Editing a minibinder against acyl-coenzyme A thioesterase THEM4

The target was acyl-coenzyme A thioesterase THEM4 from Coriobacteriales.

Target sequence: MACSHLHNQPINDECFVCGFDNPAGLEAQFVERDDEPGRVVGLFTPKPIHQSYPGRLHGGVAAAMCDETIGRAFITDHPDQWGVTMELKLRYRKPTPIGESLEVVGVITKVTRRTFEGTCELRRQDGTVCVTAEATYMILPVERIVGECSDEGSYVWEDDGRPVPAGE

Starting binder sequence: NRLSRRERIRALIEYLLKEIAENERRLKRLRKASKRYIKKRAENGSLSAADYDRYKRVWYAIHRTIVRLVIEKKKLRRARLEQ

A model of the two together, with the target as the first chain:
Amino acid sequence: MACSHLHNQPINDECFVCGFDNPAGLEAQFVERDDEPGRVVGLFTPKPIHQSYPGRLHGGVAAAMCDETIGRAFITDHPDQWGVTMELKLRYRKPTPIGESLEVVGVITKVTRRTFEGTCELRRQDGTVCVTAEATYMILPVERIVGECSDEGSYVWEDDGRPVPAGE
Amino acid sequence: NRLSRRERIRALIEYLLKEIAENERRLKRLRKASKRYIKKRAENGSLSAADYDRYKRVWYAIHRTIVRLVIEKKKLRRARLEQ
Repeated sequence: MACSHLHNQPINDECFVCGFDNPAGLEAQFVERDDEPGRVVGLFTPKPIHQSYPGRLHGGVAAAMCDETIGRAFITDHPDQWGVTMELKLRYRKPTPIGESLEVVGVITKVTRRTFEGTCELRRQDGTVCVTAEATYMILPVERIVGECSDEGSYVWEDDGRPVPAGE
Repeated sequence: NRLSRRERIRALIEYLLKEIAENERRLKRLRKASKRYIKKRAENGSLSAADYDRYKRVWYAIHRTIVRLVIEKKKLRRARLEQ
């Protein structure tokens, strides 16, 4: 049963992180709470194509997931703005496994007129923290990014379609 | 359908100007609605499930309208250069 406070965020069909039409994609699901703006949980199960050493998630793939999760914590209340990554710092604390469900918890920690900052933790289901990250993003209007980069339709958010995870 | 190229370009420009104006008005209304929901949540700590659904529909609509405007404005610039 879905918790009344939990809601899926949308996906972009060709996105490396959340898209189902990207063959290398993580197919991550992002969940927000209606009573906790600025906080998002990303859920994903890495496949063998995402490993570095056998059984271990590639550090760069972990970085992509962390980067996306923090940015998504911002867009909850900012439908007309996107974050462009300025700085992303990760600490790889323990090996991150592939083939099991993982979560990344992202939180916005500071918002100014021009930037936002946030942090996240990538965790196993038993609570083990494998990766931590902190990042700073430049805030840009969506029209500026779409106007500069240029592929029609690939900017449209779509419903995720998956059931919202059972909440607490 | 048998319109000259110049006539088709003019018709396209007129269509795009109309669409852009309509979408600019829509975006203004949607942004106003979005601010009301964000303010309501700030005051109350949360939104009801129904208000959250309405807010998210506005959220999606703002994004779609902005993307459509960017595409329409690019098409308008291109059409004017071909005129």

All structures and outcomes described here were computed, and none rests on a measured affinity.

The first variant made the edit I62V in the binder's second helix, where isoleucine lay against the target's P79 and D80. The edit was predicted to be neutral, and the starting binder remained the working design. Valine reached both residues, suggesting that the extra methyl group added little.

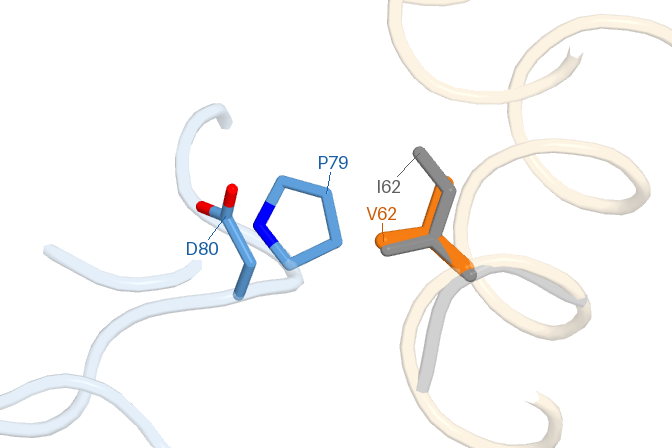
I62V beside target P79 and D80, with the old side chain in gray, the new one in orange and target residues in blue. Here and below, any dashes link polar atoms that lie close in one sampled model; some don't hold up in repeat predictions, and the text doesn't count them.

Variant 2 combined S34E, Y52F and I66Q. Binder S34 grazed target P79, Y52 touched target H7 and D34 and hydrogen-bonded to E32, and I66 rested on target D80, V142 and E143. This variant ranked far lower and could not be placed reliably on the target. Losing the tyrosine hydroxyl or making position 66 polar may have mattered, but the effects could not be separated.

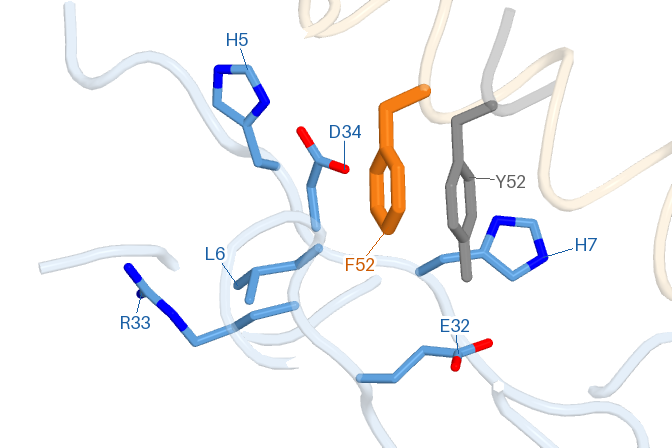
Y52F with target H7, E32, D34 and their neighbors.

R31Y, R41N and S46R came next. In the first helix, R31 and R41 formed salt bridges with target D80 and D77, respectively, and R41 also touched P37. S46, in the binder's loop, met target D35. The variant was predicted to bind much worse, and no dependable complex emerged. Removing two positive charges that faced an acidic surface was a plausible cause.

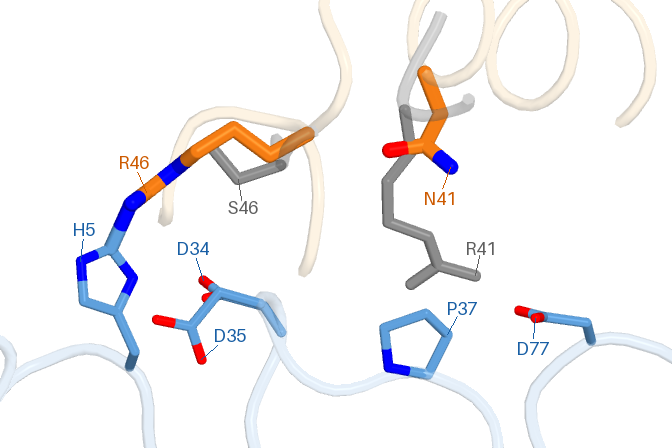
S46R and R41N near target D34, D35, P37 and D77.

Variant 4 carried R41I, W59L and I66F. Besides R41 and I66, it replaced a tryptophan that lay among target P10, I75, P79 and W157 and hydrogen-bonded to the backbone of I75 and T76. The set was expected to hurt badly, and its binding mode was uncertain. All three new side chains were hydrophobic, so nonpolar character alone was apparently insufficient.

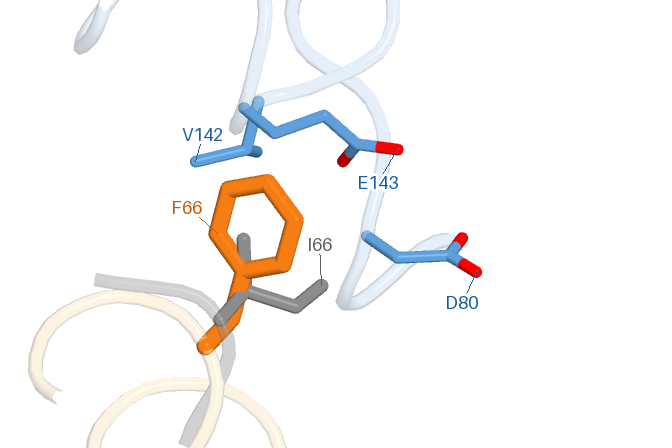
I66F overlaid on the earlier design's pose, with target D80, V142 and E143.

R31H, Y52Q and W59N altered the binder residues that met target D80, E32 and the surface around P79. The variant ranked lower. Its pose shifted: H31 had no lasting partner, Q52 kept only target D34, and N59 kept only P79. Binder I38, R41 and S46 also lost packing contacts. Shrinking two aromatic residues may have cost more than new bonds to target Y155 and C149 could repay.

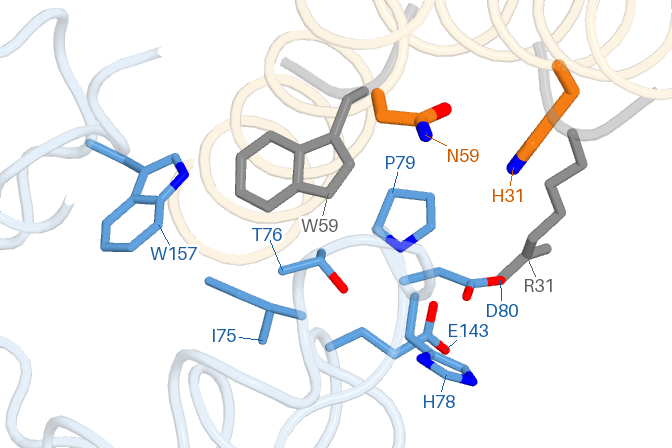
W59N and R31H with target I75, T76, P79, D80, E143 and W157.

R41H, made alone, replaced the arginine that touched target P37 and paired with D77. The prediction was neutral, and the working design stayed as it was. Histidine kept P37 and hydrogen-bonded to D77 and the backbone of target D34. The salt bridge therefore seemed replaceable, at least by a residue that supplied other polar contacts.

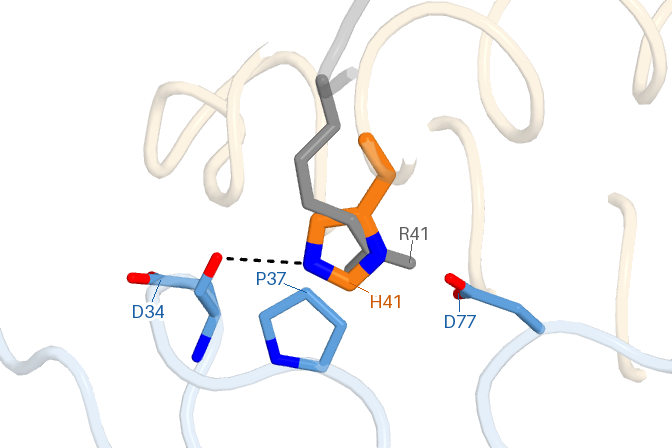
R41H among target D34, P37 and D77.

Variant 7 joined S34W, W59V and H63E. Binder S34 and W59 both bordered target P79, while H63 lay against W82 and W157 and hydrogen-bonded to the backbone of Y155. These edits were predicted to be deleterious. All three new residues touched P79, but positions 59 and 63 lost their other partners. Crowding around one proline probably could not replace the broader aromatic contact.

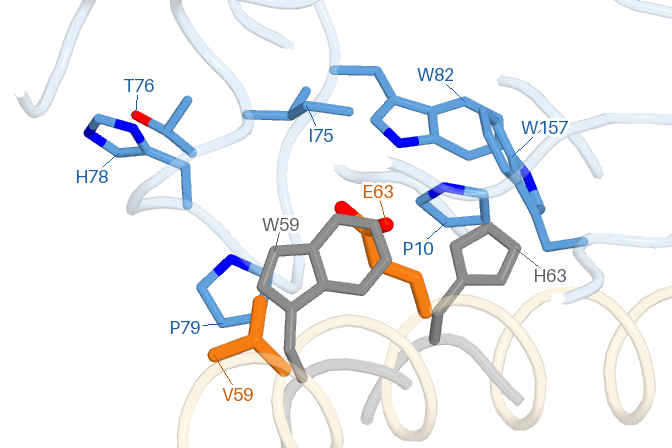
W59V and H63E with target P10, I75, P79, W82 and W157.

R41V, W59V and I62K replaced the binder's partner for target D77 and two residues resting on P79. The variant was predicted to bind far worse, with no trustworthy pose. W59V had given a smaller loss in variant 7, so the accompanying edits probably influenced the severity.

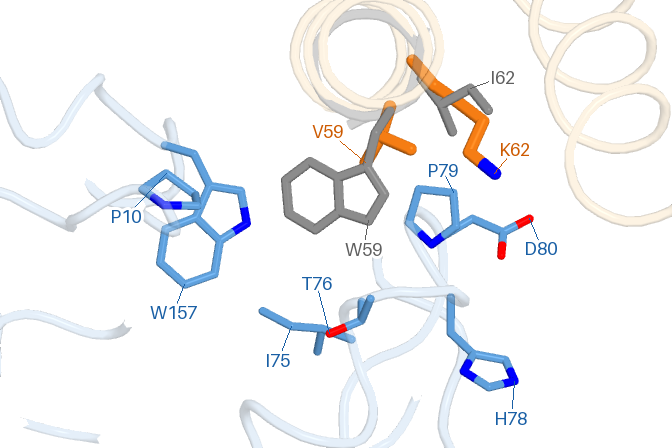
W59V and I62K superimposed on the earlier design's pose, near target P10, I75, P79, D80 and W157.

Variant 9 comprised R31Q, L47A and I66V. R31 paired with target D80, the loop residue L47 brushed target D34, and I66 contacted D80, V142 and E143. It ranked about level with the working design and was not kept. Glutamine hydrogen-bonded to D80, alanine had no persistent partner, and valine retained V142 and E143. Preserving the general chemistry may have sufficed, even though binder W59 and Y60 lost touch with target W157.

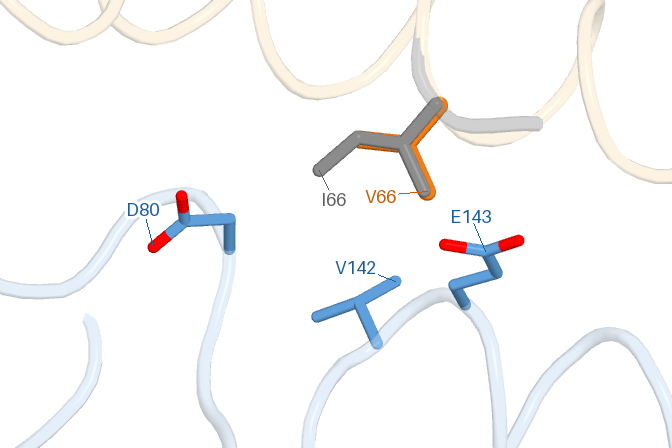
I66V beside target D80, V142 and E143.

I71V shortened a residue in the second helix that made no sustained contact with the target. It was expected neither to help nor to hurt, and was left behind. Valine was equally detached, consistent with a position outside the interface.

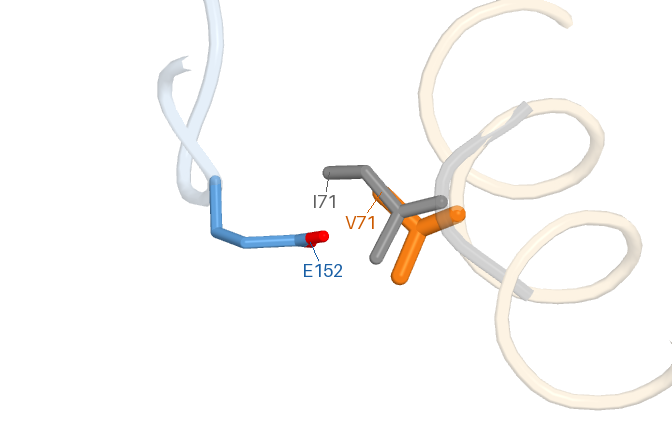
I71V and target E152.

Y60L replaced a tyrosine that lay against target P10 and W157 and hydrogen-bonded to D159. The edit was predicted to be beneficial, and this variant became the working design. Leucine kept P10 and W157 and added E158, giving up the hydrogen bond. Elsewhere, binder R31 gained a salt bridge with target E143 and I38 reached P79, while K56 lost its salt bridge with E32. A smaller nonpolar side chain may have let the helices settle more favorably.

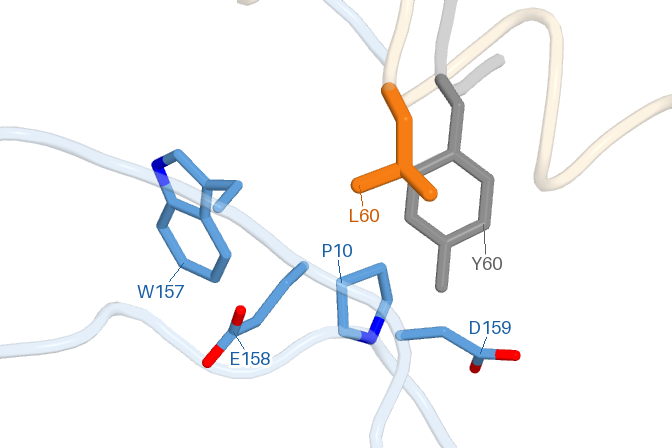
Y60L with target P10, W157, E158 and D159.

On that background, variant 12 introduced I38L, A49K and V67P. Binder I38 touched target D77 and P79, A49 had no regular partner, and V67 rested on target Y155. The variant was predicted to bind better, and all three edits entered the working design. L38 kept only P79, K49 remained free, and P67 still met Y155, while binder W59 gained a hydrogen bond to the P79 backbone. Lysine might have complemented the target's acidity, and proline, usually disruptive within a helix, might have adjusted its shape. No single edit could be credited.

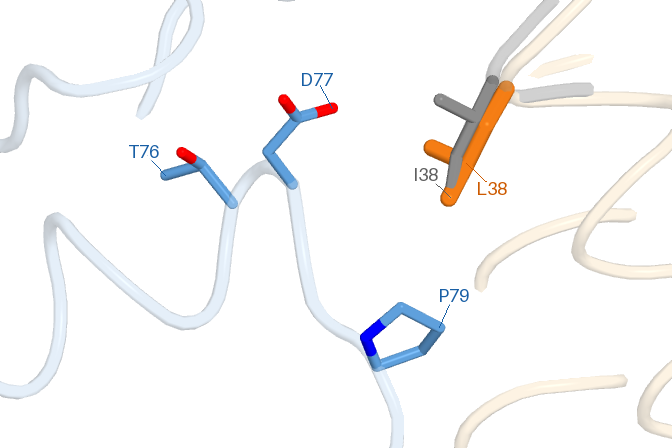
I38L beside target T76, D77 and P79.

W59R changed only the tryptophan, which now contacted target P10, P79 and W157 and bonded to the P79 backbone. It ranked far lower. Arginine formed a salt bridge with target E32 and hydrogen bonds to the backbone of I75 and T76, but lost P10 and W157, and binder R41 lost its salt bridge with D77. Polar bonds apparently could not stand in for the broad indole ring, in keeping with the losses in every earlier variant that replaced W59.

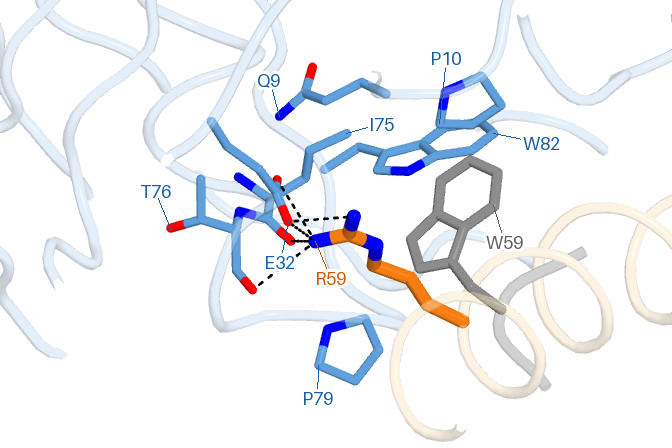
W59R with target P10, E32, I75, T76, P79 and W82.

I62M lengthened a side chain that by now only skimmed target D80. The edit was predicted to be neutral and was not adopted. Methionine reached both P79 and D80, while binder H63 lost target V142. Together with I62V, this suggested that the position tolerated nonpolar residues of different sizes.

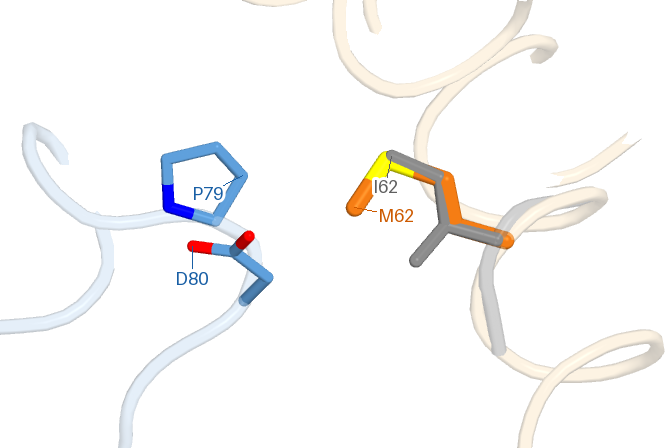
I62M next to target P79 and D80.

Variant 15 combined L38I, S46E and H63F. Binder L38 touched target P79 and S46 touched D35, while H63 sat among W82, V142 and W157 and hydrogen-bonded to the P79 backbone. The combination was expected to hurt severely. I38 met D77 instead of P79, and E46 put a negative charge near D35. F63 contacted P10, I75, P79 and W157, but lost W82, V142 and the hydrogen bond. Both charge repulsion and the loss of histidine's polar ring could have contributed.

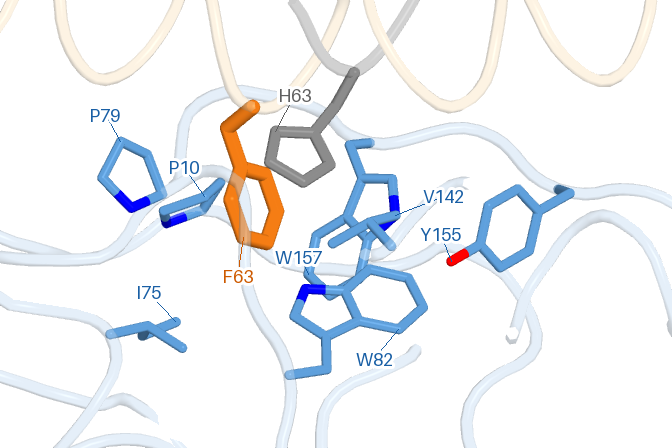
H63F with target P10, I75, P79, W82, V142 and W157.

H63Y replaced the same histidine without any other edit. This variant was predicted to bind worse. Tyrosine touched target P79, W82 and W157 but lost V142 and the backbone hydrogen bond, and binder L38 and R41 also lost contacts. The site seemed to prefer a compact ring able to bond to the backbone, which neither glutamate, phenylalanine nor tyrosine provided.

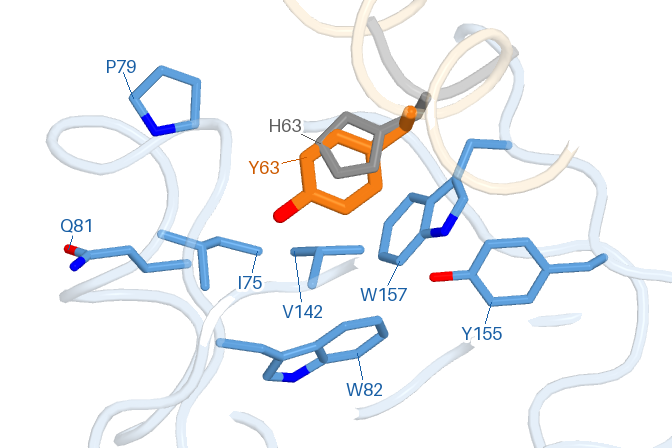
H63Y with target P79, W82, V142, W157 and nearby residues.

The best design was variant 12, which carried I38L, A49K, Y60L and V67P. It ranked far higher than the starting binder, and its interface was predicted with confidence.

Final binder sequence: NRLSRRERIRALIEYLLKEIAENERRLKRLRKASKRYLKKRAENGSLSKADYDRYKRVWLAIHRTIPRLVIEKKKLRRARLEQ

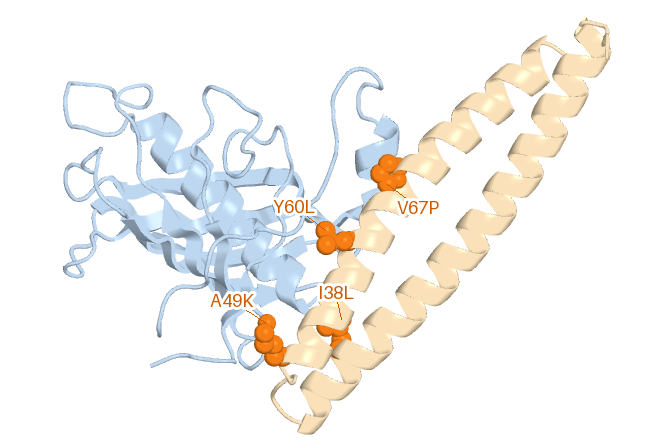
The final complex, with the target in pale blue, the binder in pale orange and the side chains that differ from the start as orange spheres.

For this target, the predictions favor a core of three binder residues: tryptophan at 59 against target P10, P79 and W157, histidine at 63 against W82, V142 and W157, and leucine rather than tyrosine at 60. Both W59 and H63 hydrogen-bond to the P79 backbone. Nonpolar residues extend the modelled interface, with binder L38 on target P79, I66 on V142 and E143, P67 on Y155, and V70 on V146 and G147, although L38 and P67 were favored only as part of a set. Binder positions 62 and 71 accept conservative changes.

Around the core, the predictions favor positive or hydrogen-bonding side chains facing the target's acidic residues: binder R31 toward D80 and E143, R41 toward D77, Y52 toward E32, K56 toward D159, and K74 toward D151. They argue against replacing W59 or putting a larger ring at 63 and, less certainly, against removing both arginines together or placing a negative charge beside target D35.